The residue that gives this site its character is a tryptophan, a large, flat aromatic side chain among many acidic neighbours. It belongs to the target, UPF0346 protein A9C19_08110 from Bacilli, whose sequence here may be only one domain. The binder is an 84-residue minibinder.

Target sequence: MKSFYHFLMKFRHPKPKDEISRFANEAYLDHSFPKNTDDYNELSSYLEMNGQYLKSMSIFDEAWELYNIEIVKGL
Starting binder sequence: SIEIDIMIQTLRLRLQYIKEKNPGNAEAIEELSFELQRKDEAGAKAAAAALAAALSDSQEVQDAVRRLEKLFRLMEEEEEEEEQ

Predicted starting complex, target first:
């Protein structure tokens, strides 16, 4: 099972057209991003303190939803 | 649907953060969370409107309301499919 970080990396793109792709690009550059956790509260708290590159925490919440949908559906 | 369940779960988690930052609005936030848990769309819409009015200057609440609007559309679409 891949972590949230490794799932998010699938959205990296040199010419991002949506907020999740921009988030993925910024998270890749974020040296301290928690790469091995699936804990919503740990990730949310980290990003509220260190994710100034996000316009809104709703971007994280949307990516989190996509991650959990992929896990449940086995994709 | 599992998408709706996951969205409800995620929104309820975000509401806990909003409640911690806005303790004077805890009852309104808890009402919305309760209506979402029991999937009462009309109750959730009313509670969301009350919360948005109470915290009209909060970007977090505005963002949460936009996500709620998407959730309500998905719930309505699912009900229509079940009636066919």
């Amino acid at each position: 099972m891949k972590s949230f970080y490794h799932f998010l990396m699938k959205f990296r793109h040199p010419k991002p057209k949506d907020e999740i792709s921009r988030f993925a690009n910024e998270a890749y550059l974020d040296h301290s991003f928690p790469k091995n956790t699936d804990d919503y509260n740990e990730l949310s708290s980290y990003l509220e303190m260190n994710g100034q590159y996000l316009k809104s925490m709703s971007i994280f919440d949307e990516a989190w939803e996509l991650y959990n949908i992929e896990i449940v559906k086995g994709l | 649907s599992i998408e709706i369940d996951i969205m409800i779960q995620t929104l309820r988690l975000r509401l806990q953060y909003i409640k911690e930052k806005n303790p004077g609005n805890a009852e309104a936030i808890e009402e919305l969370s309760f209506e979402l848990q029991r999937k009462d769309e009309a109750g959730a819409k009313a509670a969301a409107a009350a919360l948005a009015a109470a915290l009209s200057d909060s970007q977090e609440v505005q963002d949460a309301v936009r996500r709620l609007e998407k959730l309500f559309r998905l719930m309505e679409e699912e009900e229509e499919e079940e009636e066919q």

The tryptophan is the target's Trp64. Around it lie Glu48, Asp61, Glu62 and Glu65, with Tyr40 to one side and a greasier end at Ile69 and Val72. The binder met this surface mainly with helix 1, helped by a few residues of helix 4. Structures and binding changes alike came from a structure prediction model's view of the interface; nothing was tested in the lab. The starting design was the first baseline, and each mutation was judged against the baseline of its moment.

## Round 1: asparagine in place of Lys21

Binder Lys21, in helix 1, formed a salt bridge with the target's Glu48. The mutation swapped its long, positive side chain for a shorter, neutral one.

Honestly, the asparagine mutant looked like a step backward in the prediction, so the baseline stayed put. Asn21 made no steady contact with the target. The likely reason is the lost positive charge opposite Glu48.

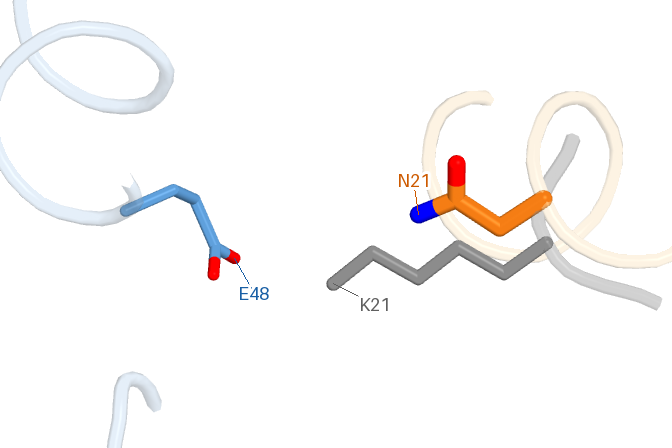
Asparagine (orange) in place of Lys21 (gray), with the target's Glu48 in blue. In every panel, a dashed line is a polar contact in that particular model; the text counts only contacts that most of the models share.

## Round 2: histidine in place of Thr10

Thr10, also in helix 1, was a small residue packed against the target's Asp61, Trp64 and Glu65. Histidine is bulkier and carries an aromatic ring.

Versus the baseline, the histidine variant was probably much the weaker binder, according to the model, and it was dropped. The model could not place it on the target with any confidence, so there were no new contacts to read. Perhaps the larger ring did not fit where threonine had.

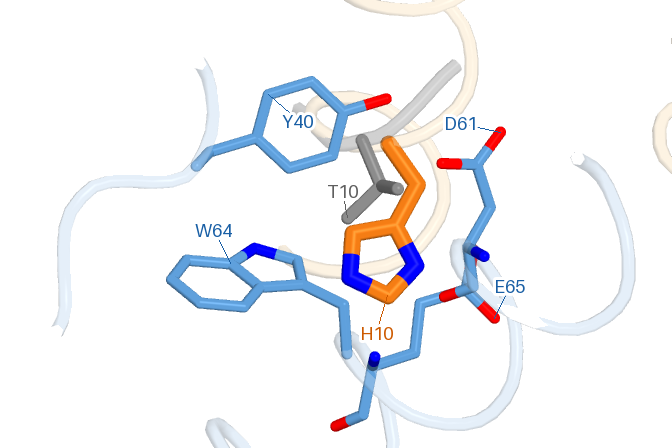
Histidine in place of Thr10, laid onto the earlier design's pose, near the target's Tyr40, Asp61, Trp64 and Glu65.

## Round 3: phenylalanine in place of Arg14

Arg14 was the busiest residue in helix 1. It hydrogen-bonded to the target's Tyr40 and Ser44, formed salt bridges with Glu48 and Asp61, and packed against Met57. Phenylalanine offered size and aromaticity but no charge.

The binder with phenylalanine was expected to bind the target far less avidly than the baseline, which was kept. Its placement was too uncertain to yield contacts. A neutral ring cannot replace salt bridges to two acids, which probably explains much of the loss.

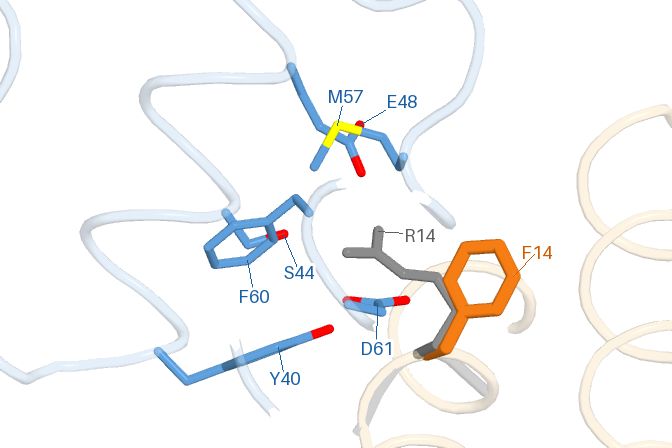
Phenylalanine in place of Arg14, laid onto the earlier design's pose, near the target's Tyr40, Ser44, Glu48, Met57, Phe60 and Asp61.

## Round 4: leucine in place of Asp63

Asp63 sat in helix 4 and hydrogen-bonded to the target's Ser56. Leucine is hydrophobic and cannot hydrogen-bond through its side chain.

The leucine variant was predicted to bind the target much worse, and the baseline did not change. Leu63 only grazed Ser56 and Ser58. Elsewhere, the binder's Tyr17 now packed on Tyr40, while its Arg67 lost its packing on Ser58. Losing a polar partner for Ser56 seems the likeliest cause.

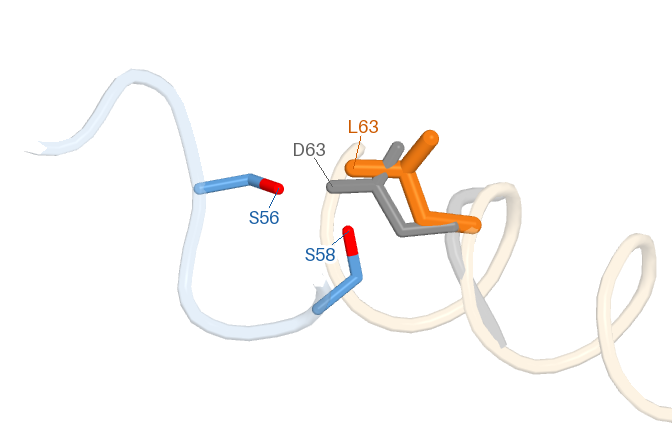
Leucine in place of Asp63, beside the target's Ser56 and Ser58.

## Round 5: lysine in place of Arg14

This mutation returned to Arg14 and its contacts with Tyr40, Ser44, Glu48, Asp61 and Met57. Lysine keeps the positive charge but has a smaller polar head.

Predicted affinity class for lysine at position 14: badly compromised. The baseline stood. Lys14 kept the salt bridge with Asp61 and packed on Tyr40, but lost Glu48, Ser44 and Met57. Nearby, Leu13 gained packing on Trp64, and Tyr17 exchanged its hydrogen bonds to Asn41 and Ser45 for one to Glu48. Charge alone apparently did not cover all that arginine had been doing.

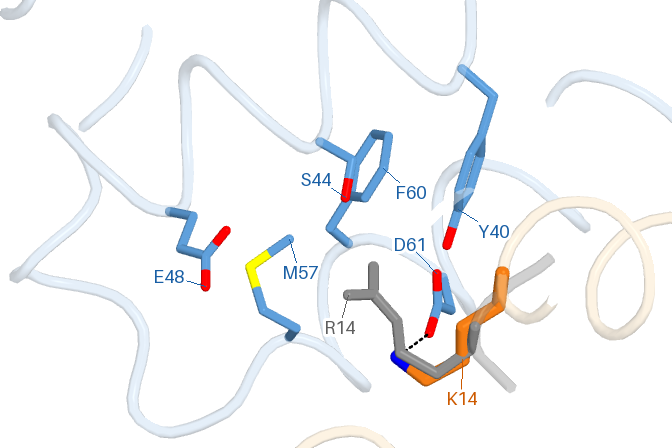
Lysine in place of Arg14, among the target's Tyr40, Ser44, Glu48, Met57, Phe60 and Asp61.

## Round 6: methionine in place of Leu13

Leu13, next to Arg14 in helix 1, packed on the target's Tyr40. Methionine is also hydrophobic, but longer and more flexible.

Honestly, the methionine mutant looked like an improvement in the prediction, and it became the new baseline. Met13 still packed on Tyr40, and the binder's Tyr17 gained a hydrogen bond to Asn41. A flexible side chain may suit the face of Tyr40, though the contacts barely changed and do not settle the matter.

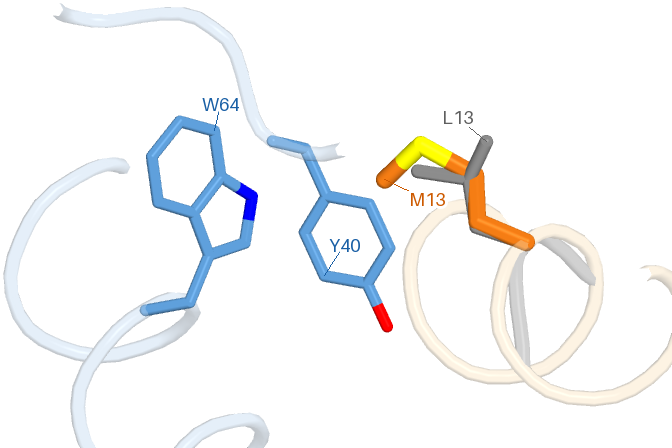
Methionine in place of Leu13, facing the target's Tyr40 and Trp64.

## Round 7: leucine in place of Arg67

Arg67, in helix 4, formed a salt bridge with the target's Glu65 and packed on Ser58 and Glu62. Leucine removes the charge.

Versus the baseline, the leucine variant was probably far the weaker binder, as modelled, and the methionine design carried on. No trustworthy placement emerged. A hydrophobic side chain has little to offer acidic Glu62 and Glu65, a plausible reason for the drop.

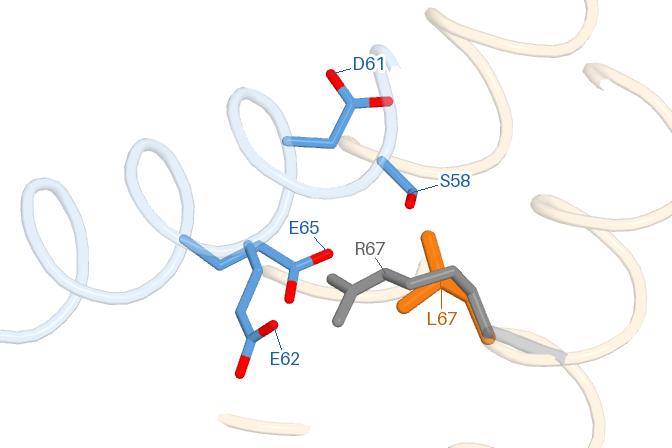
Leucine in place of Arg67, laid onto the earlier design's pose, near the target's Ser58, Asp61, Glu62 and Glu65.

## Round 8: alanine in place of Glu83

Glu83 lay near the end of helix 4, in a run of glutamates, and had no steady contact with the target. Alanine trims it to a small neutral stub.

The binder with alanine was expected to bind the target as avidly as the baseline, which was left unchanged. Ala83 touched nothing on the target either, which fits a position outside the interface.

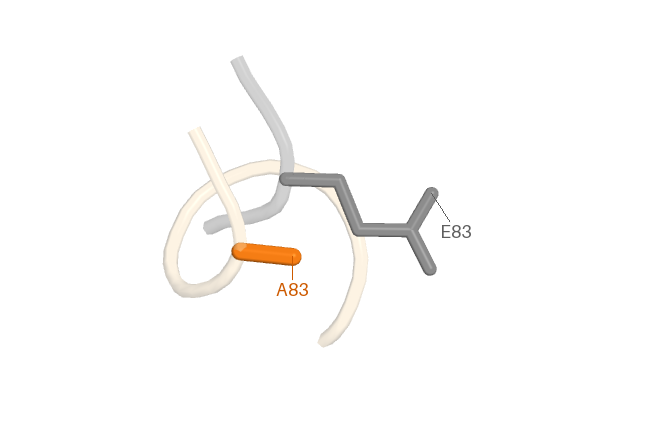
Alanine in place of Glu83, with no target residue close enough to be drawn.

## Round 9: leucine in place of Ile2

Ile2, near the start of helix 1, packed on the target's Val72. Leucine is the same size and just as hydrophobic, only branched differently.

The leucine variant was predicted to bind the target about as well, so the baseline remained. Leu2 kept Val72 and also packed on Lys73. Two such similar side chains probably serve this greasy spot equally.

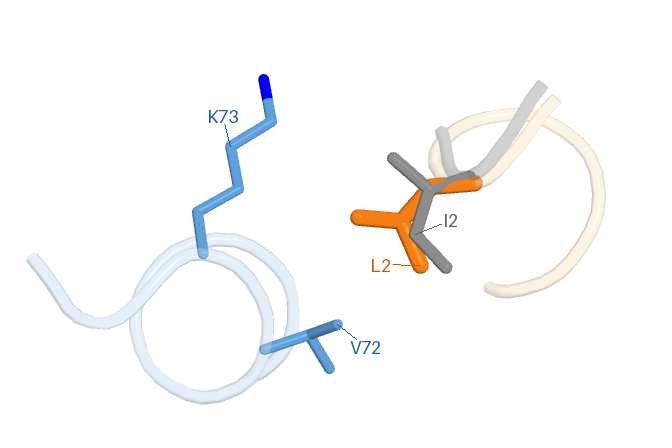
Leucine in place of Ile2, beside the target's Val72 and Lys73.

## Round 10: tryptophan in place of Met13

Met13, the residue brought in earlier, packed on the target's Tyr40. Tryptophan offers a much larger aromatic surface.

Predicted affinity class for tryptophan at position 13: unaltered. Methionine stayed in the baseline. Trp13 still packed on Tyr40, and the binder's Thr10 now did too. The added bulk seems to have been tolerated without paying for itself.

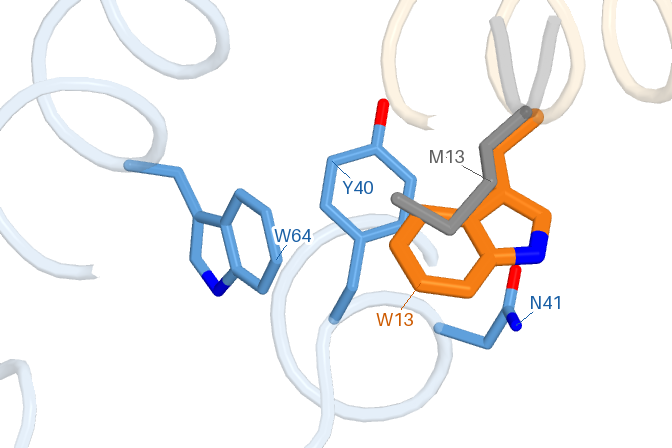
Tryptophan in place of Met13, near the target's Tyr40, Asn41 and Trp64.

## Round 11: lysine in place of Arg14, with Met13 present

The same lysine mutation was now tried beside Met13. Arg14 still held Tyr40, Ser44, Glu48, Asp61 and Met57.

Honestly, the lysine mutant looked like a large step backward in the prediction, and the baseline held. This time the model gave no dependable placement at all. Again, keeping the charge without arginine's broader polar head was apparently not enough.

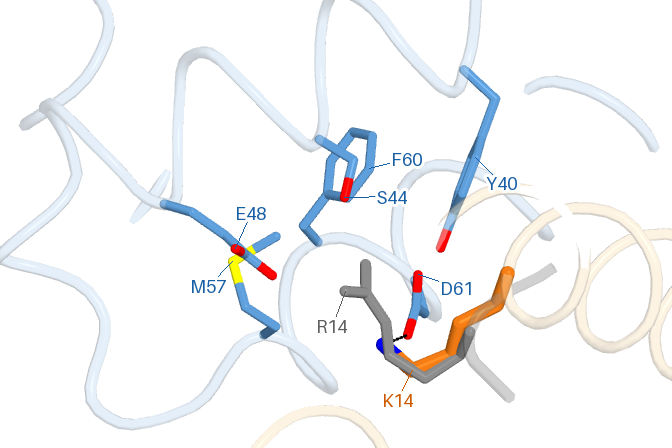
Lysine in place of Arg14 in the Met13 design, near the target's Tyr40, Ser44, Glu48, Met57, Phe60 and Asp61.

## Round 12: arginine in place of Tyr17

Tyr17, in helix 1, hydrogen-bonded to the target's Asn41 and Ser45 and packed on Ser44 and Glu48. Arginine swaps the aromatic ring for a long, positive side chain.

Versus the baseline, the arginine variant was probably the stronger binder, by the model's estimate, and it became the new baseline. Arg17 hydrogen-bonded to Asn41, Ser44 and Ser45, and formed a salt bridge with Glu48. That added charge pairing is the likely source of the gain.

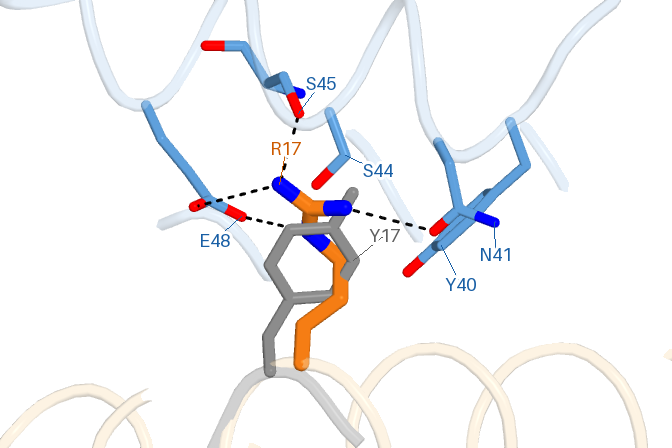
Arginine in place of Tyr17, among the target's Tyr40, Asn41, Ser44, Ser45 and Glu48.

## Round 13: leucine in place of Arg14

With Arg17 in place, Arg14 kept its full set of contacts: Tyr40, Ser44, Glu48, Asp61 and Met57. Leucine is shorter and uncharged.

The binder with leucine was expected to bind the target far less avidly than the baseline, which was retained. Leu14 merely packed on Asp61. Arg17 picked up a hydrogen bond to Tyr40, while Glu3 lost Ile69 and Thr10 lost Asp61. A hydrophobic side chain against an acid is a poor trade for a salt bridge.

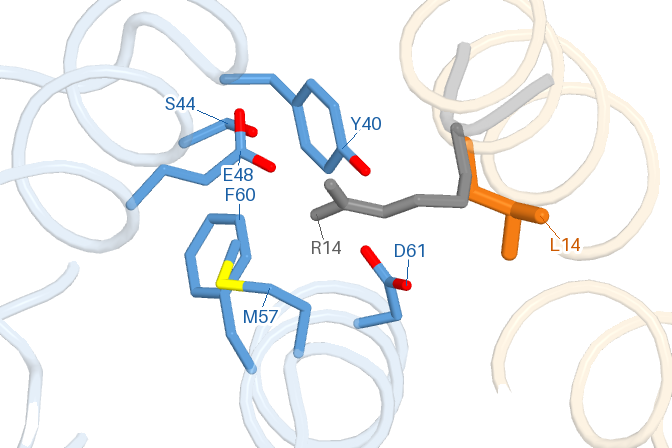
Leucine in place of Arg14, near the target's Tyr40, Ser44, Glu48, Met57, Phe60 and Asp61.

## Round 14: histidine in place of Lys21

Lys21 still had its salt bridge with the target's Glu48, a residue it now shared with Arg14 and Arg17. Histidine is shorter, but can still hydrogen-bond.

The histidine variant was predicted to bind the target about as well, and the baseline kept its lysine. His21 hydrogen-bonded to Glu48, though Arg17 lost its contacts with Asn41 and Ser44. Keeping a polar link to Glu48, which asparagine had failed to do, may be why little changed.

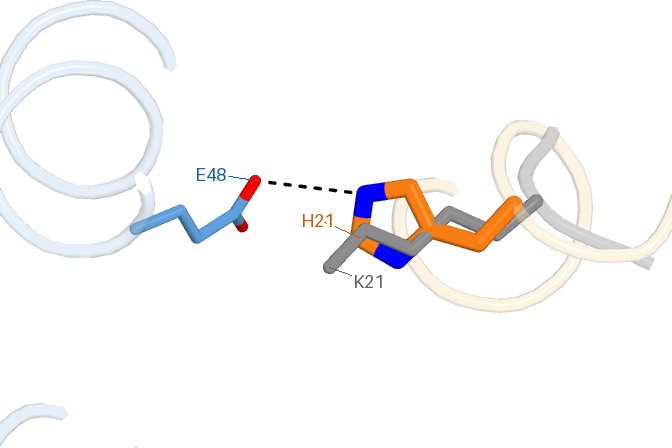
Histidine in place of Lys21, facing the target's Glu48.

## Round 15: tyrosine in place of Arg14

Arg14 once more gave up its hydrogen bonds, its two salt bridges and its Met57 packing, this time to an aromatic residue with a hydroxyl.

Predicted affinity class for tyrosine at position 14: severely compromised. The baseline was untouched. Tyr14 packed on Met57 and Asp61 but formed no polar contact, and Arg17 lost its hydrogen bond to Asn41. Packing without positive charge again seemed insufficient.

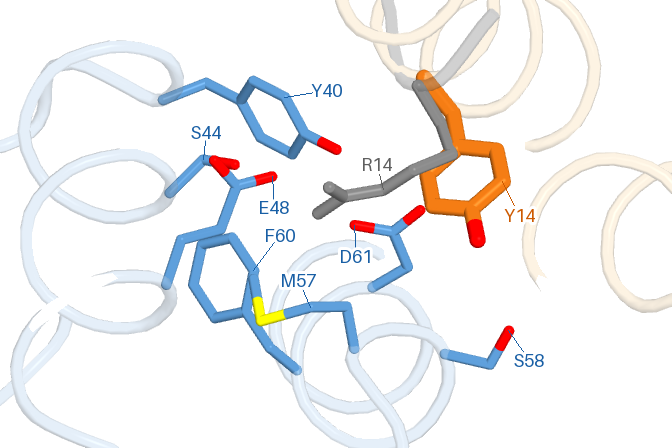
Tyrosine in place of Arg14, near the target's Tyr40, Ser44, Glu48, Met57, Ser58, Phe60 and Asp61.

## Round 16: tyrosine in place of Arg67

Arg67 in helix 4 still paired with the target's Glu65 and packed on Ser58 and Glu62. Tyrosine is polar at its tip, but neutral.

Honestly, the tyrosine mutant looked like a big step backward in the prediction, and Arg67 stayed. Tyr67 did hydrogen-bond to Glu65, but its packing on Ser58 and Glu62 was gone. A neutral hydrogen bond was probably a weak substitute for a salt bridge here.

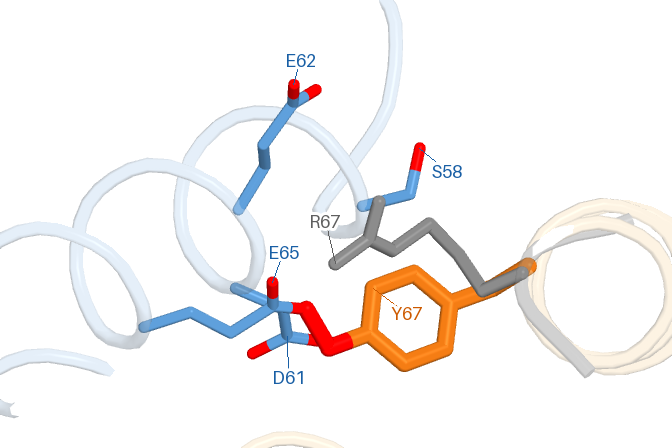
Tyrosine in place of Arg67, near the target's Ser58, Asp61, Glu62 and Glu65.

## Round 17: lysine in place of Arg14, with Arg17 present

Lysine now replaced Arg14 beside both Met13 and Arg17. At stake were the same contacts with Tyr40, Ser44, Glu48, Asp61 and Met57.

Versus the baseline, the lysine variant was probably the weaker binder, as computed, though the drop was smaller than in the earlier lysine rounds. The baseline stood. Lys14 kept only the salt bridge with Asp61, while Arg17 gained a hydrogen bond to the backbone of Asn41. Arg17's own pairing with Glu48 may have softened the loss.

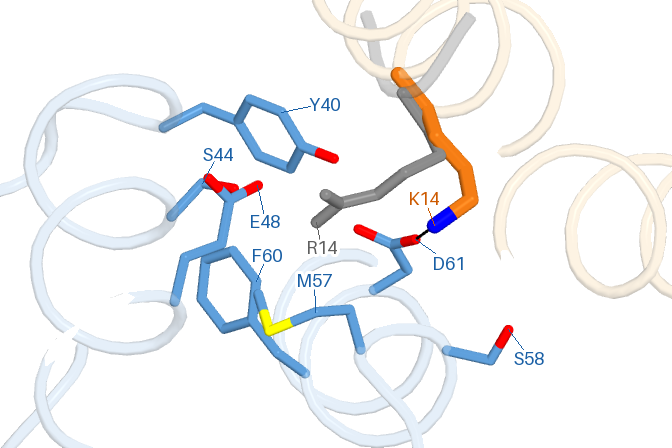
Lysine in place of Arg14 in the Arg17 design, near the target's Tyr40, Ser44, Glu48, Met57, Ser58, Phe60 and Asp61.

## Round 18: valine in place of Glu60

Glu60, in helix 4, sat close to the target's Glu48, negative facing negative. Valine removes that charge.

The binder with valine was expected to bind the target as avidly as the baseline, which did not move. Val60 made no steady contact. Relieving the like charges brought no visible benefit, perhaps because valine offered nothing in return.

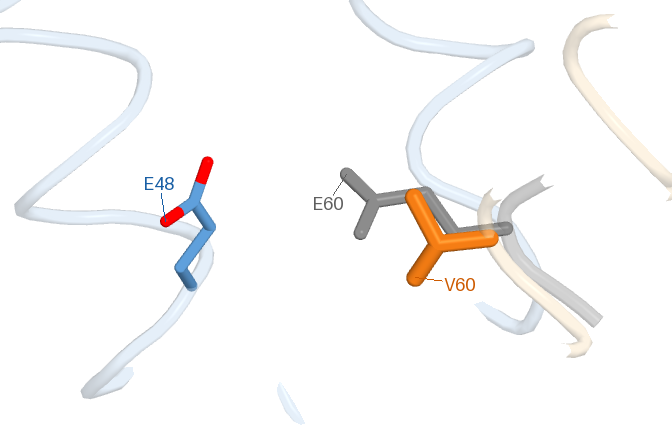
Valine in place of Glu60, near the target's Glu48.

## The final design

The best design was the one carrying methionine in place of Leu13 and arginine in place of Tyr17. It was predicted to bind far better than the starting design, with a confidently modelled interface.

Final binder sequence: SIEIDIMIQTLRMRLQRIKEKNPGNAEAIEELSFELQRKDEAGAKAAAAALAAALSDSQEVQDAVRRLEKLFRLMEEEEEEEEQ

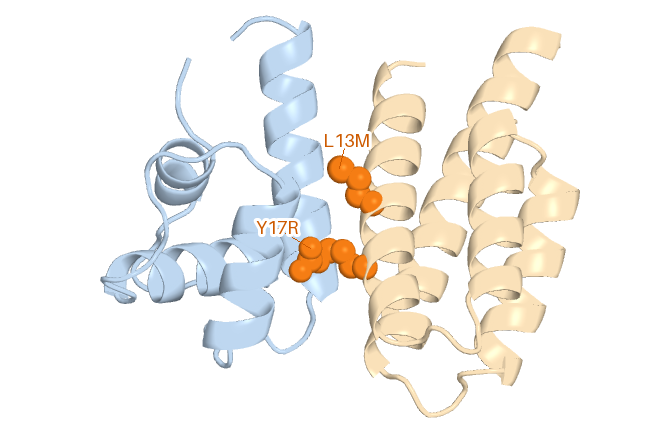
The whole final complex, target pale blue and binder pale orange, with the side chains that differ from the start, Met13 and Arg17, as orange spheres.

## What this target wants from a binder

The predictions favor a binder that answers the target's acids with positive charge. Position 14 mattered most consistently: arginine reached Glu48 and Asp61 while also touching Tyr40, Ser44 and Met57, and phenylalanine, leucine, tyrosine and lysine all fell short. Lysine came closest once Arg17 was present. Position 67 likewise favored arginine, facing Glu65, over leucine or tyrosine.

At position 17, arginine was preferred to tyrosine, probably for its salt bridge with Glu48. Position 21 seemed to need some polar link to that same glutamate: lysine and histidine were comparable, while asparagine lost out, though the two replacements were tried in different baselines. Position 63 favored aspartate, which can hydrogen-bond to Ser56, over leucine.

The hydrophobic positions were more forgiving. Position 13 wanted a side chain that packs on Tyr40, with methionine ahead of leucine and level with tryptophan. Position 2 accepted isoleucine or leucine against Val72. Position 10 favored small threonine beside Trp64, though only histidine was tried against it.

The thing to avoid, then, is putting neutral or greasy side chains where arginine meets the acids. Changes at positions 60 and 83 made little predicted difference, so effort is better spent elsewhere.